# Mutating a nanobody against a bacterial TfoX N-terminal domain-containing protein

The target was a bacterial TfoX N-terminal domain-containing protein.

Target sequence: MGHQDFAAIVLDRLLPLGEVGARAMFGCRGLYCDGTFFGIVQGERLYLKTDPATRPAYERRGMGPFRPNARQTIASFYEVPADVLTRDDELLAWAHAAVAAQRRLKAAGHRRARQSRPGEVDAER

Starting nanobody, numbered sequentially along the chain: QVQLVESGGGLVQVGGSLRLSCVVSGSDVIFAFYGWYRQAPGKRREMVADIYTNGRAKYAGSVKGRFTISRDNAKKTSYLQMNNVKPEDTGVYYCRLVGFDSYWGQGTQVTVSS

Co-folded model of the target and the binder:
């Protein structure tokens, strides 16, 4: 983790969401809200969890999925537009939608796990 | 498309109470919170209260302890309960829905009289 870093700045602005924090990952930081993994920071870029309901908002801004390296794409996390990063109320709203999306996906995953066959995997999880 | 309609404004005596409502219609939009804002003549529109989907609320210092924001998700409605109103609470009260975009109502007038 860096000294004064972008992840810490983002989390300070997101304090109204709940209990927020960061955890180190390879080459990035994972962002959590009340135990829900909702975001990724790499460099000075923020990527937030999406699902089919939220992703169009990113796509119409020309944003794409998180690529941690040349070989990987994490298809459910999308880059936050720079203008959203500059406004506290917008950043908070987009992050809240990400937390909600992750919670919906976890809830759906529990129901599918009770009913689904092994090996059926949704990339949105 | 999303529309917000505020209601419940009007004349209220100093020390009295008033309850504002904001009903969201046409919404399948993902949003983070309702906000209530107010604007007195000649002044900037100011935040009064926010309520998030998890039920957490934030208040402007000038209304804390007197106003309560709430929401009813089944009715797609936010409420602002205004108690112990003061002359400085006079203004147009706007509901705001904050998500990927912001949506505003047209406002409801609250006038506090002695």
């Amino acid at each position: 983790m860096g000294h004064q870093d972008f992840a810490a700045i983002v989390l300070d602005r997101l304090l109204p969401l709940g209990e927020v924090g960061a955890r180190a990952m390879f080459g990035c930081r994972g962002l959590y809200c009340d135990g829900t993994f909702f975001g990724i920071v790499q460099g000075e870029r923020l990527y937030l969890k999406t699902d089919p309901a939220t992703r169009p908002a990113y796509e119409r801004r020309g944003m794409g999925p998180f690529r941690p390296n040349a070989r990987q794409t994490i298809a459910s996390f999308y880059e936050v537009p720079a203008d959203v990063l500059t406004r506290d109320d917008e950043l908070l709203a987009w992050a809240h939608a990400a937390v909600a999306a992750q919670r919906r996906l976890k809830a759906a995953g529990h129901r599918r796990a009770r009913q689904s066959r092994p090996g059926e995997v949704d990339a949105e999880r | 498309q999303v529309q917000l309609v505020e209601s419940g404004g009007g004349l209220v005596q100093v020390g009295g109470s008033l309850r504002l409502s904001c009903v969201v219609s046409g919404s399948d939009v993902i949003f983070a919170f309702y906000g209530w804002y107010r604007q007195a003549p000649g002044k900037r529109r100011e935040m009064v209260a926010d309520i998030y989907t998890n039920g957490r609320a934030k208040y402007a210092g000038s209304v804390k302890g007197r106003f309560t924001i709430s929401r009813d998700n089944a009715k797609k409605t936010s409420y602002l309960q205004m108690n112990n109103v003061k002359p400085e609470d006079t203004g147009v009260y706007y509901c705001r829905l904050v998500g990927f975009d912001s949506y505003w109502g047209q406002g409801t007038q609250v006038t506090v009289s002695s």

All structures and binding outcomes here were computer predictions, and none was measured.

## G99L

The first mutant replaced glycine with leucine in the binder's CDR3. The starting design had no dependable placement on the target, so G99 had no known partners. The G99L mutant's predicted grip was looser than before. Its placement was also uncertain, leaving no contacts to explain the decline, and the starting design remained the incumbent.

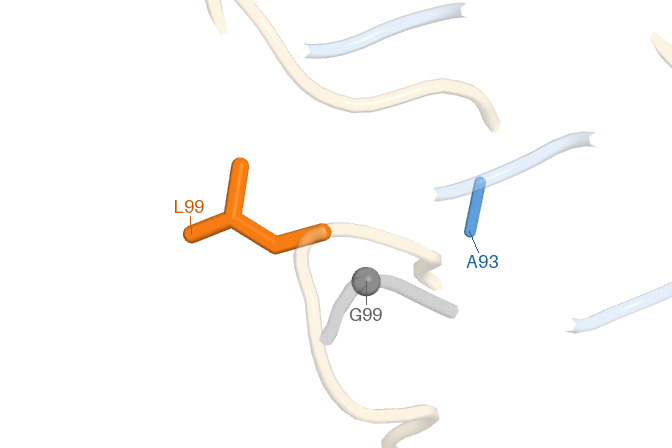
G99L near target A93, with the old side chain in gray, the new one in orange and target residues in blue. These views use one predicted model apiece and draw its polar contacts as dashes; the text counts only contacts that most of the models share.

## F100S

This mutation exchanged the neighboring CDR3 phenylalanine, whose partners were likewise unknown, for a small, polar serine. Applied to the incumbent, F100S disfavored binding in the prediction and was dropped. The complex remained poorly defined, so the loss of a useful hydrophobic side chain was only a possible explanation.

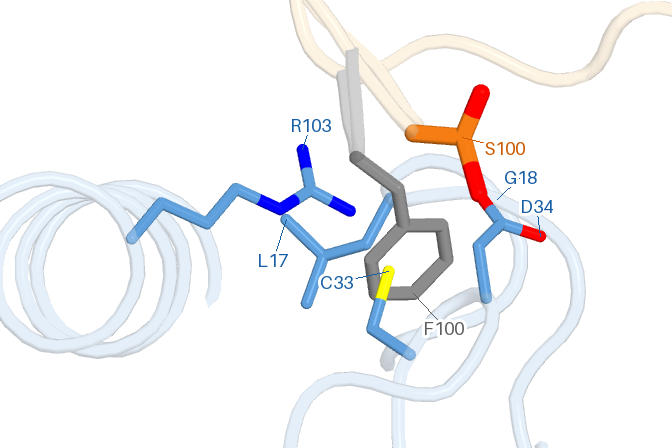
F100S with target L17, G18, C33, D34 and R103, the old binder superimposed on the new pose.

## Y52F

Y52, in the binder's CDR2, had no assignable contacts either, and this mutation removed only its hydroxyl. Owing to Y52F, the modelled complex strengthened, and the mutant became the incumbent.

A well-defined pose emerged, with F52 resting against target P16, L92 and H96. Proline and leucine offer no side-chain hydrogen bonds, so this largely nonpolar patch probably suited a plain ring better than one with a hydroxyl to bury.

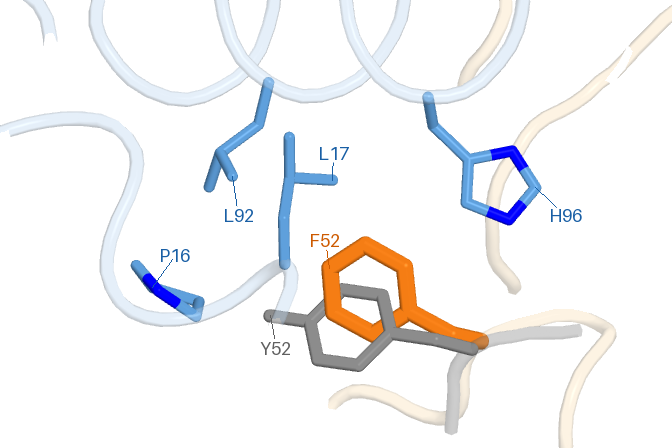
Y52F with target P16, L17, L92 and H96.

## F31V + F100L

Two binder phenylalanines were replaced together. F31, in CDR1, had only grazed target H96, whereas F100 had lain against target T54, A57, Y58, W94 and A97. With F31V + F100L on the binder, predicted affinity rose sharply, and both mutations were carried forward.

V31 made no persistent contact. L100 kept the phenylalanine's partners except Y58, and a backbone hydrogen bond linked it to target W94. Elsewhere, binder I30 moved from target A53 to A97, binder F33 met target L92, and binder F52 reached target L17, while binder T53 lost a hydrogen bond to target H96. The smaller side chains may have let the loops settle more snugly against the target's helices, but neither mutation could be credited alone.

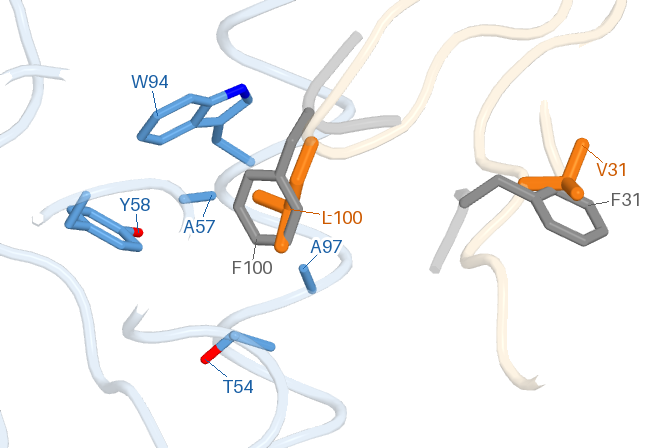
F31V + F100L with target T54, A57, Y58, W94 and A97.

## G99S

In the incumbent, binder G99 brushed target A93 and W94. The model's output for G99S was essentially unaltered binding, and glycine was retained. Serine made the same light contacts, suggesting that there was room for a small side chain but little for it to gain.

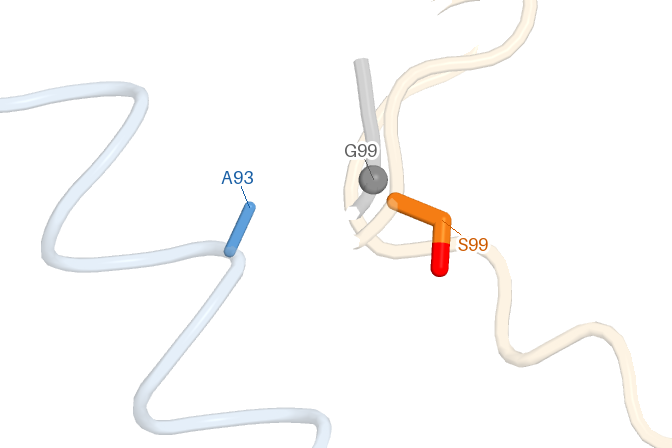
G99S beside target A93.

## R96N + L100W

Both mutations fell in CDR3. Binder R96 had formed a salt bridge with target D89, and binder L100 had nestled among target T54, A57, W94 and A97. With R96N + L100W, the predicted association deteriorated badly, and the pair was discarded.

The binder no longer had a reliable placement. Asparagine could not supply the positive charge, and tryptophan may have overfilled the leucine's site. Either or both could have been responsible.

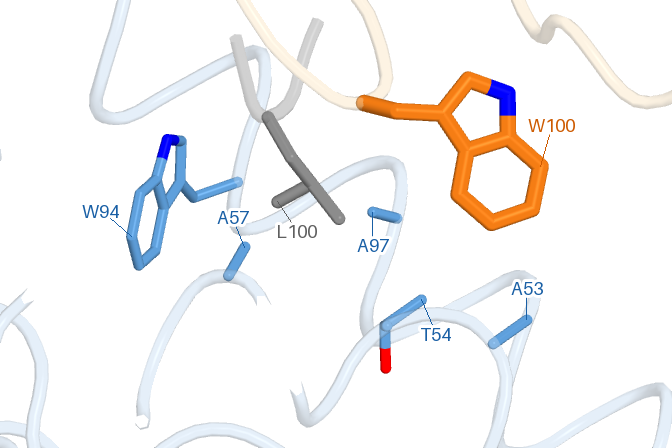
L100W with target A53, T54, A57, W94 and A97, the mutant superimposed on the earlier design's pose.

## F52E

Binder F52 covered target P16, L17 and L92, and this mutant put a glutamate in its place. The F52E mutant's computed grip was far looser than the incumbent's, so phenylalanine stayed. No credible pose remained. A carboxylate is costly to strip of water, and these nonpolar partners presumably offered nothing in return.

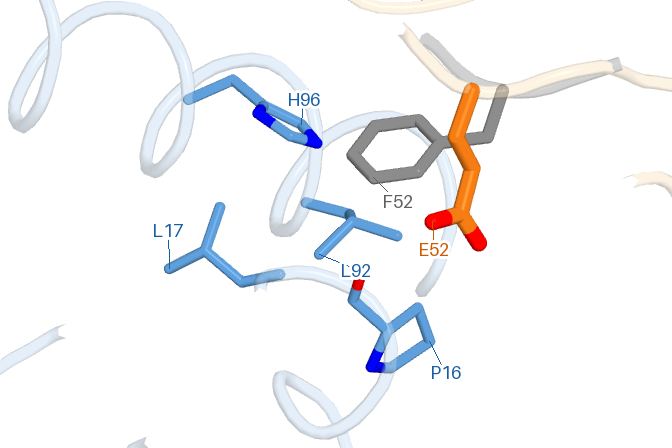
F52E with target P16, L17, L92 and H96.

## F52L

Next, the same ring over target P16, L17 and L92 gave way to leucine. Applied to the incumbent, F52L was predicted to disfavor binding and was not kept.

L52 only skimmed target P16 and L92 and no longer reached L17. Hydrophobicity alone was evidently not enough: the broad, flat ring probably covered a surface that the shorter, branched side chain could not.

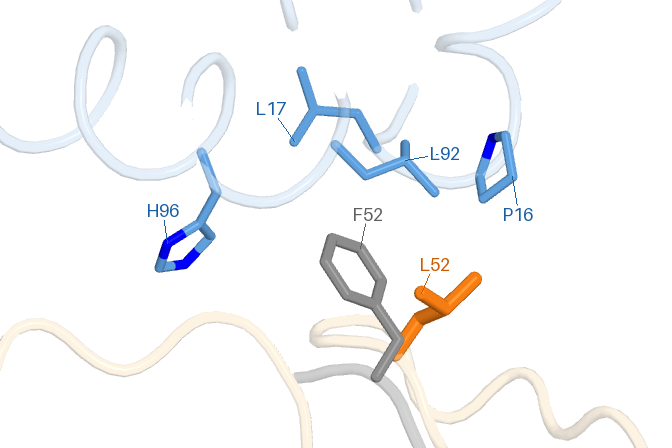
F52L with target P16, L17, L92 and H96.

## A32L

In CDR1, the methyl group of binder A32 sat against target A93 and H96. Owing to A32L, the predicted complex weakened greatly, and alanine was retained. The model could no longer place the binder with assurance. Alanine probably lay so close to the target helix that leucine could not fit without pushing the proteins apart.

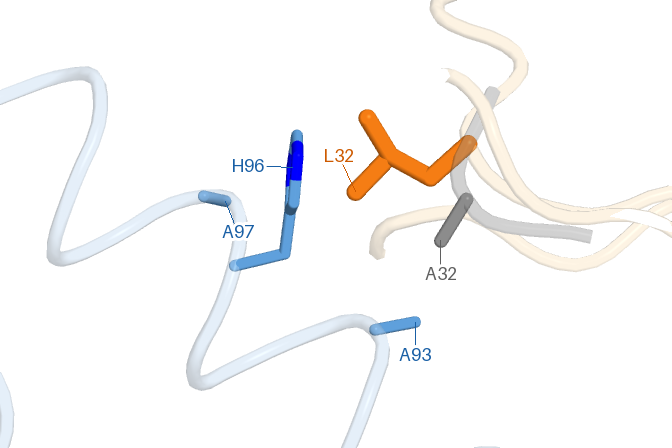
A32L with target A93, H96 and A97.

## F52Q

This mutant replaced binder F52, the partner of target P16, L17 and L92, with glutamine, which is polar but uncharged. When the binder carried F52Q, its expected affinity fell steeply, and the incumbent stood.

The pose became uncertain, as it had with glutamate, so negative charge was unlikely to be the whole problem there. Taken with tyrosine and leucine, these results suggested a preference for a side chain both aromatic and nonpolar.

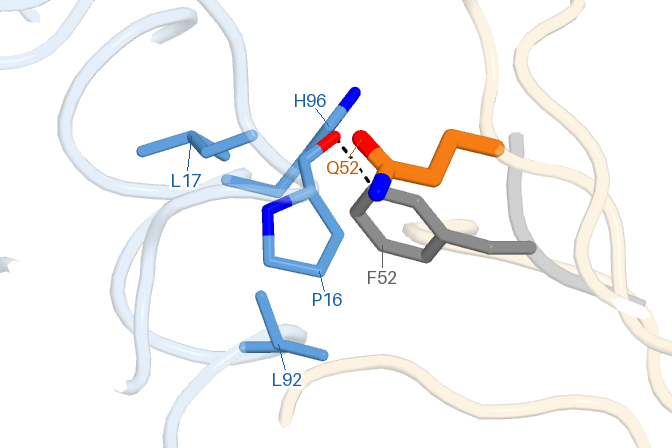
F52Q with target P16, L17, L92 and H96.

## A32V

Binder A32, in contact with target A93 and H96, was here changed to valine. Model output for A32V indicated roughly unchanged binding, so the incumbent kept its alanine.

V32 held both partners, although binder R56 lost its contact with target P16. The site seemed to accept a compact branched side chain without rewarding it, whereas leucine's extra length had apparently been too much.

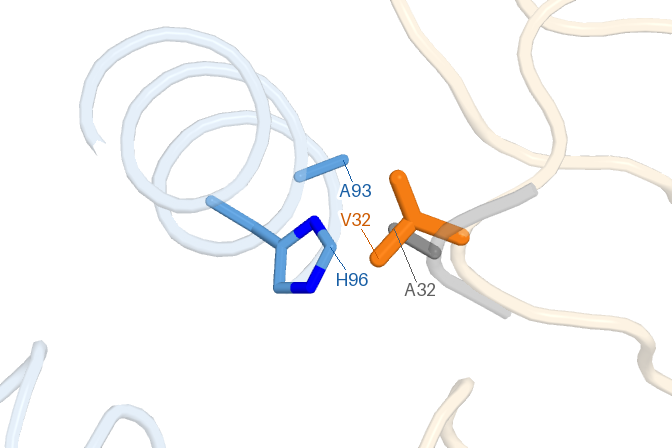
A32V beside target A93 and H96.

## R56P

In CDR2, binder R56 leaned on target P16. With R56P, the modelled association deteriorated, and arginine was kept.

P56 made only glancing contact with target P16, and binder N54 lost its hydrogen bond to that residue's backbone. Since A32V had lost the R56 contact at no evident net cost, proline may have done additional harm by restricting the backbone and reshaping the loop.

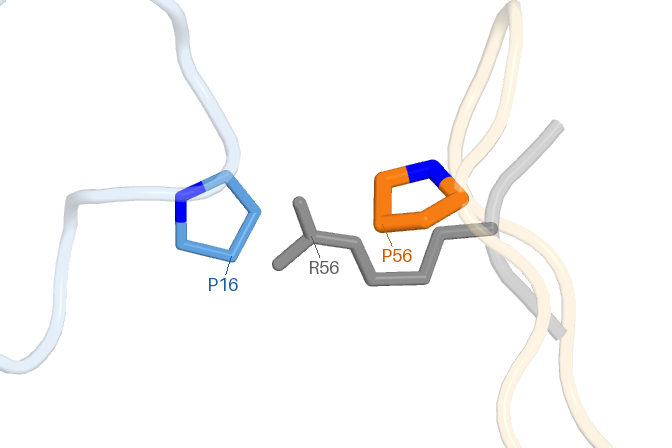
R56P beside target P16.

## G99F

Binder G99, lightly touching target A93 and W94, was replaced by phenylalanine. The G99F mutant's predicted grip was much looser than before, and it was set aside.

F99 merely brushed target T54 and A97, while binder I30 lost its contact with A97. The ring probably found no cavity and disturbed its neighbors instead. A shortage of room would also fit the tolerance of serine and the earlier decline with leucine.

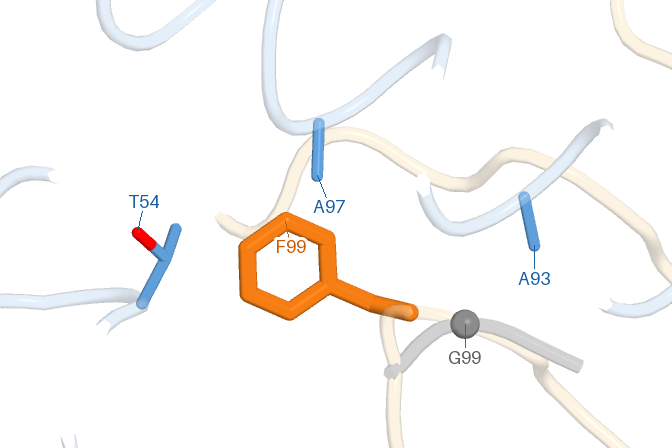
G99F with target T54, A93 and A97.

## N54I

Binder N54, in CDR2, formed a hydrogen bond to the backbone of target P16. Applied to the incumbent, N54I was about neutral for predicted binding and was not adopted.

Isoleucine lost the bond and found no lasting contact. An exposed hydrogen bond often adds little because water can take its place, which may have been true here. The loss of this bond was therefore unlikely to explain the R56P result by itself.

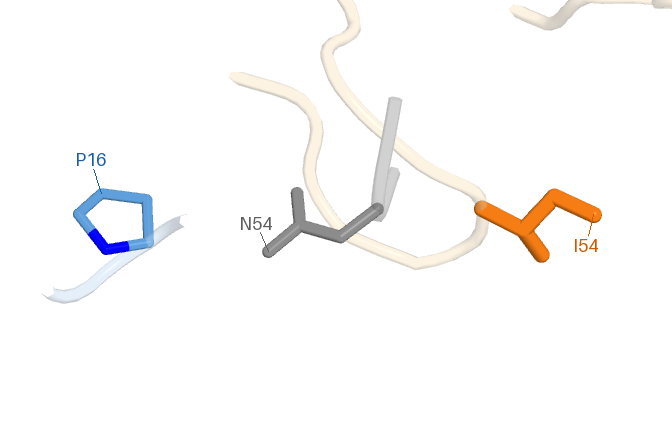
N54I near target P16.

## L100H

Binder L100 lay among target T54, A57, W94 and A97, with a backbone hydrogen bond to W94. Owing to L100H, the computed complex weakened severely, so leucine stayed.

No dependable pose was found. Histidine's polar ring nitrogens were probably ill suited to a site lined largely by alanines and a tryptophan. This single mutation supported a need for nonpolar character, consistent with the earlier serine result.

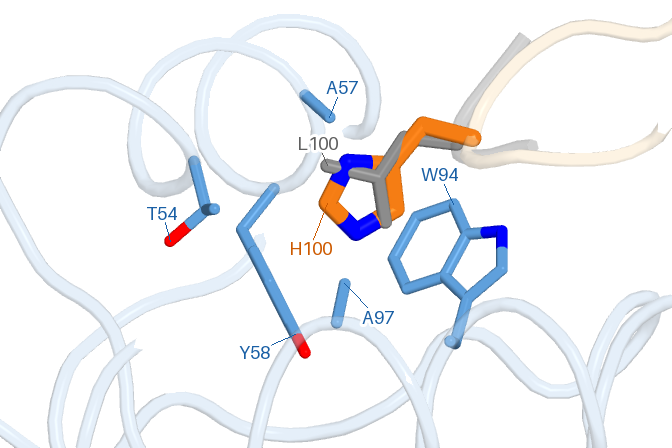
L100H with target T54, A57, Y58, W94 and A97.

## R96Y + G99H

In the incumbent's CDR3, R96 was paired with the charge of target D89, and G99 grazed target A93 and W94. With R96Y + G99H on the binder, predicted affinity fell a long way, and neither mutation was kept.

Y96 made no stable contact, H99 only brushed target A97, and binder I30 again lost its hold on A97. That echoed G99F and suggested crowding at position 99, but the simultaneous loss of the salt bridge prevented any division of blame.

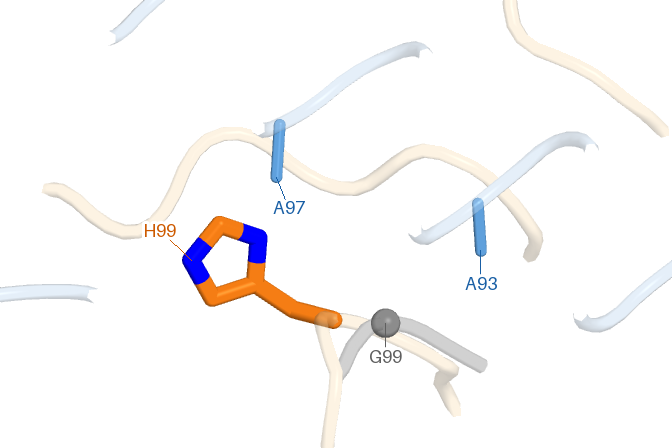
G99H with target A93 and A97.

## V98L

Binder V98, in CDR3, only just reached target D89 and A93. The model's output for V98L was improved binding, and this mutant became the incumbent.

L98 made fuller contact with both and also met target E90. Its extra carbon probably closed a gap against the helix. Although D89 and E90 are acidic, the methylene groups beneath their carboxylates provide surface that a leucine can use.

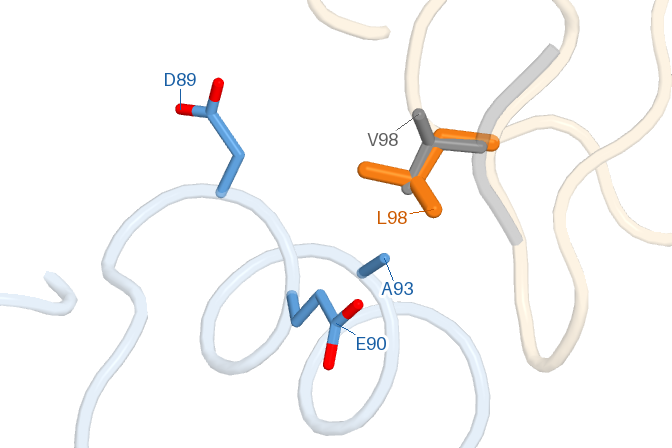
V98L with target D89, E90 and A93.

## A32Q + L100F

Binder A32 rested against target A93 and H96, and binder L100 against target T54, A57, W94 and A97. With A32Q + L100F, the predicted association deteriorated markedly, and the incumbent stood.

The binder's placement became unreliable. Glutamine may have crowded position 32 as leucine seemed to, and phenylalanine had been compatible with a defined pose in the Y52F mutant. These comparisons cast suspicion on A32Q, but neither mutation was tested alone.

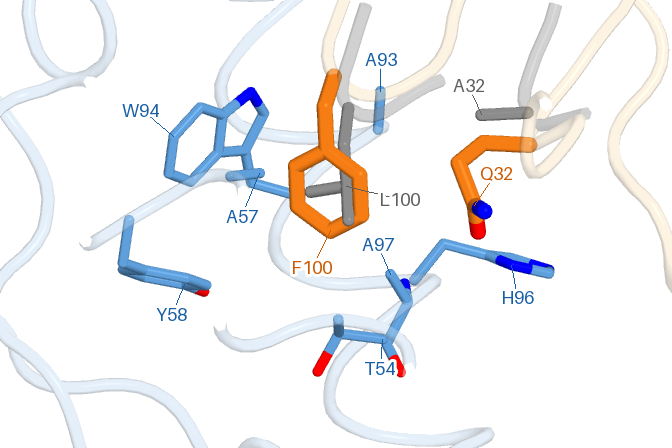
A32Q + L100F with target T54, A57, Y58, A93, W94, H96 and A97.

## The final design and what the target favored

The best design carried F31V + Y52F + V98L + F100L. It had a confidently modelled interface and was predicted to bind far better than the starting nanobody.

Final sequence: QVQLVESGGGLVQVGGSLRLSCVVSGSDVIVAFYGWYRQAPGKRREMVADIFTNGRAKYAGSVKGRFTISRDNAKKTSYLQMNNVKPEDTGVYYCRLLGLDSYWGQGTQVTVSS

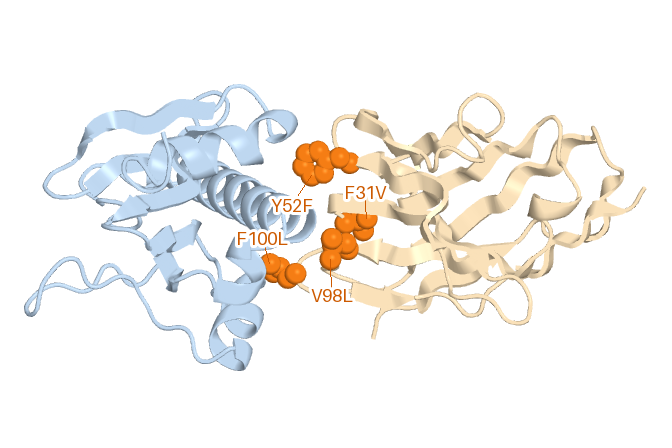
The whole final complex, with the target in pale blue, the binder in pale orange and the side chains that differ from the start as orange spheres.

The predictions favored closely fitted nonpolar side chains against the target's helices. Binder position 52 did best with phenylalanine, covering target P16, L17, L92 and H96. Position 98 favored leucine over valine against target D89, E90 and A93. Position 100 suited leucine among target T54, A57, W94 and A97, although its advantage over phenylalanine was never separated from the accompanying mutations. Binder I30, F33 and T53 added contacts with target A97, D89 and L92, and H96, respectively, but were never varied.

Between these anchors, the predictions favored small residues: alanine or valine at binder position 32, and glycine or serine at 99. Polar interactions were less clearly established. The hydrogen bond from binder N54 seemed dispensable. Binder R96 was never mutated alone, and its salt bridge to target D89 was not evident in the final model. That model paired binder D101 with target R60 and placed binder D50 near the like charge of target D89, but neither interaction was tested.

The changes to avoid, according to the predictions, were polar or charged side chains at binder positions 52 and 100, bulk at 32 and 99, and proline at 56.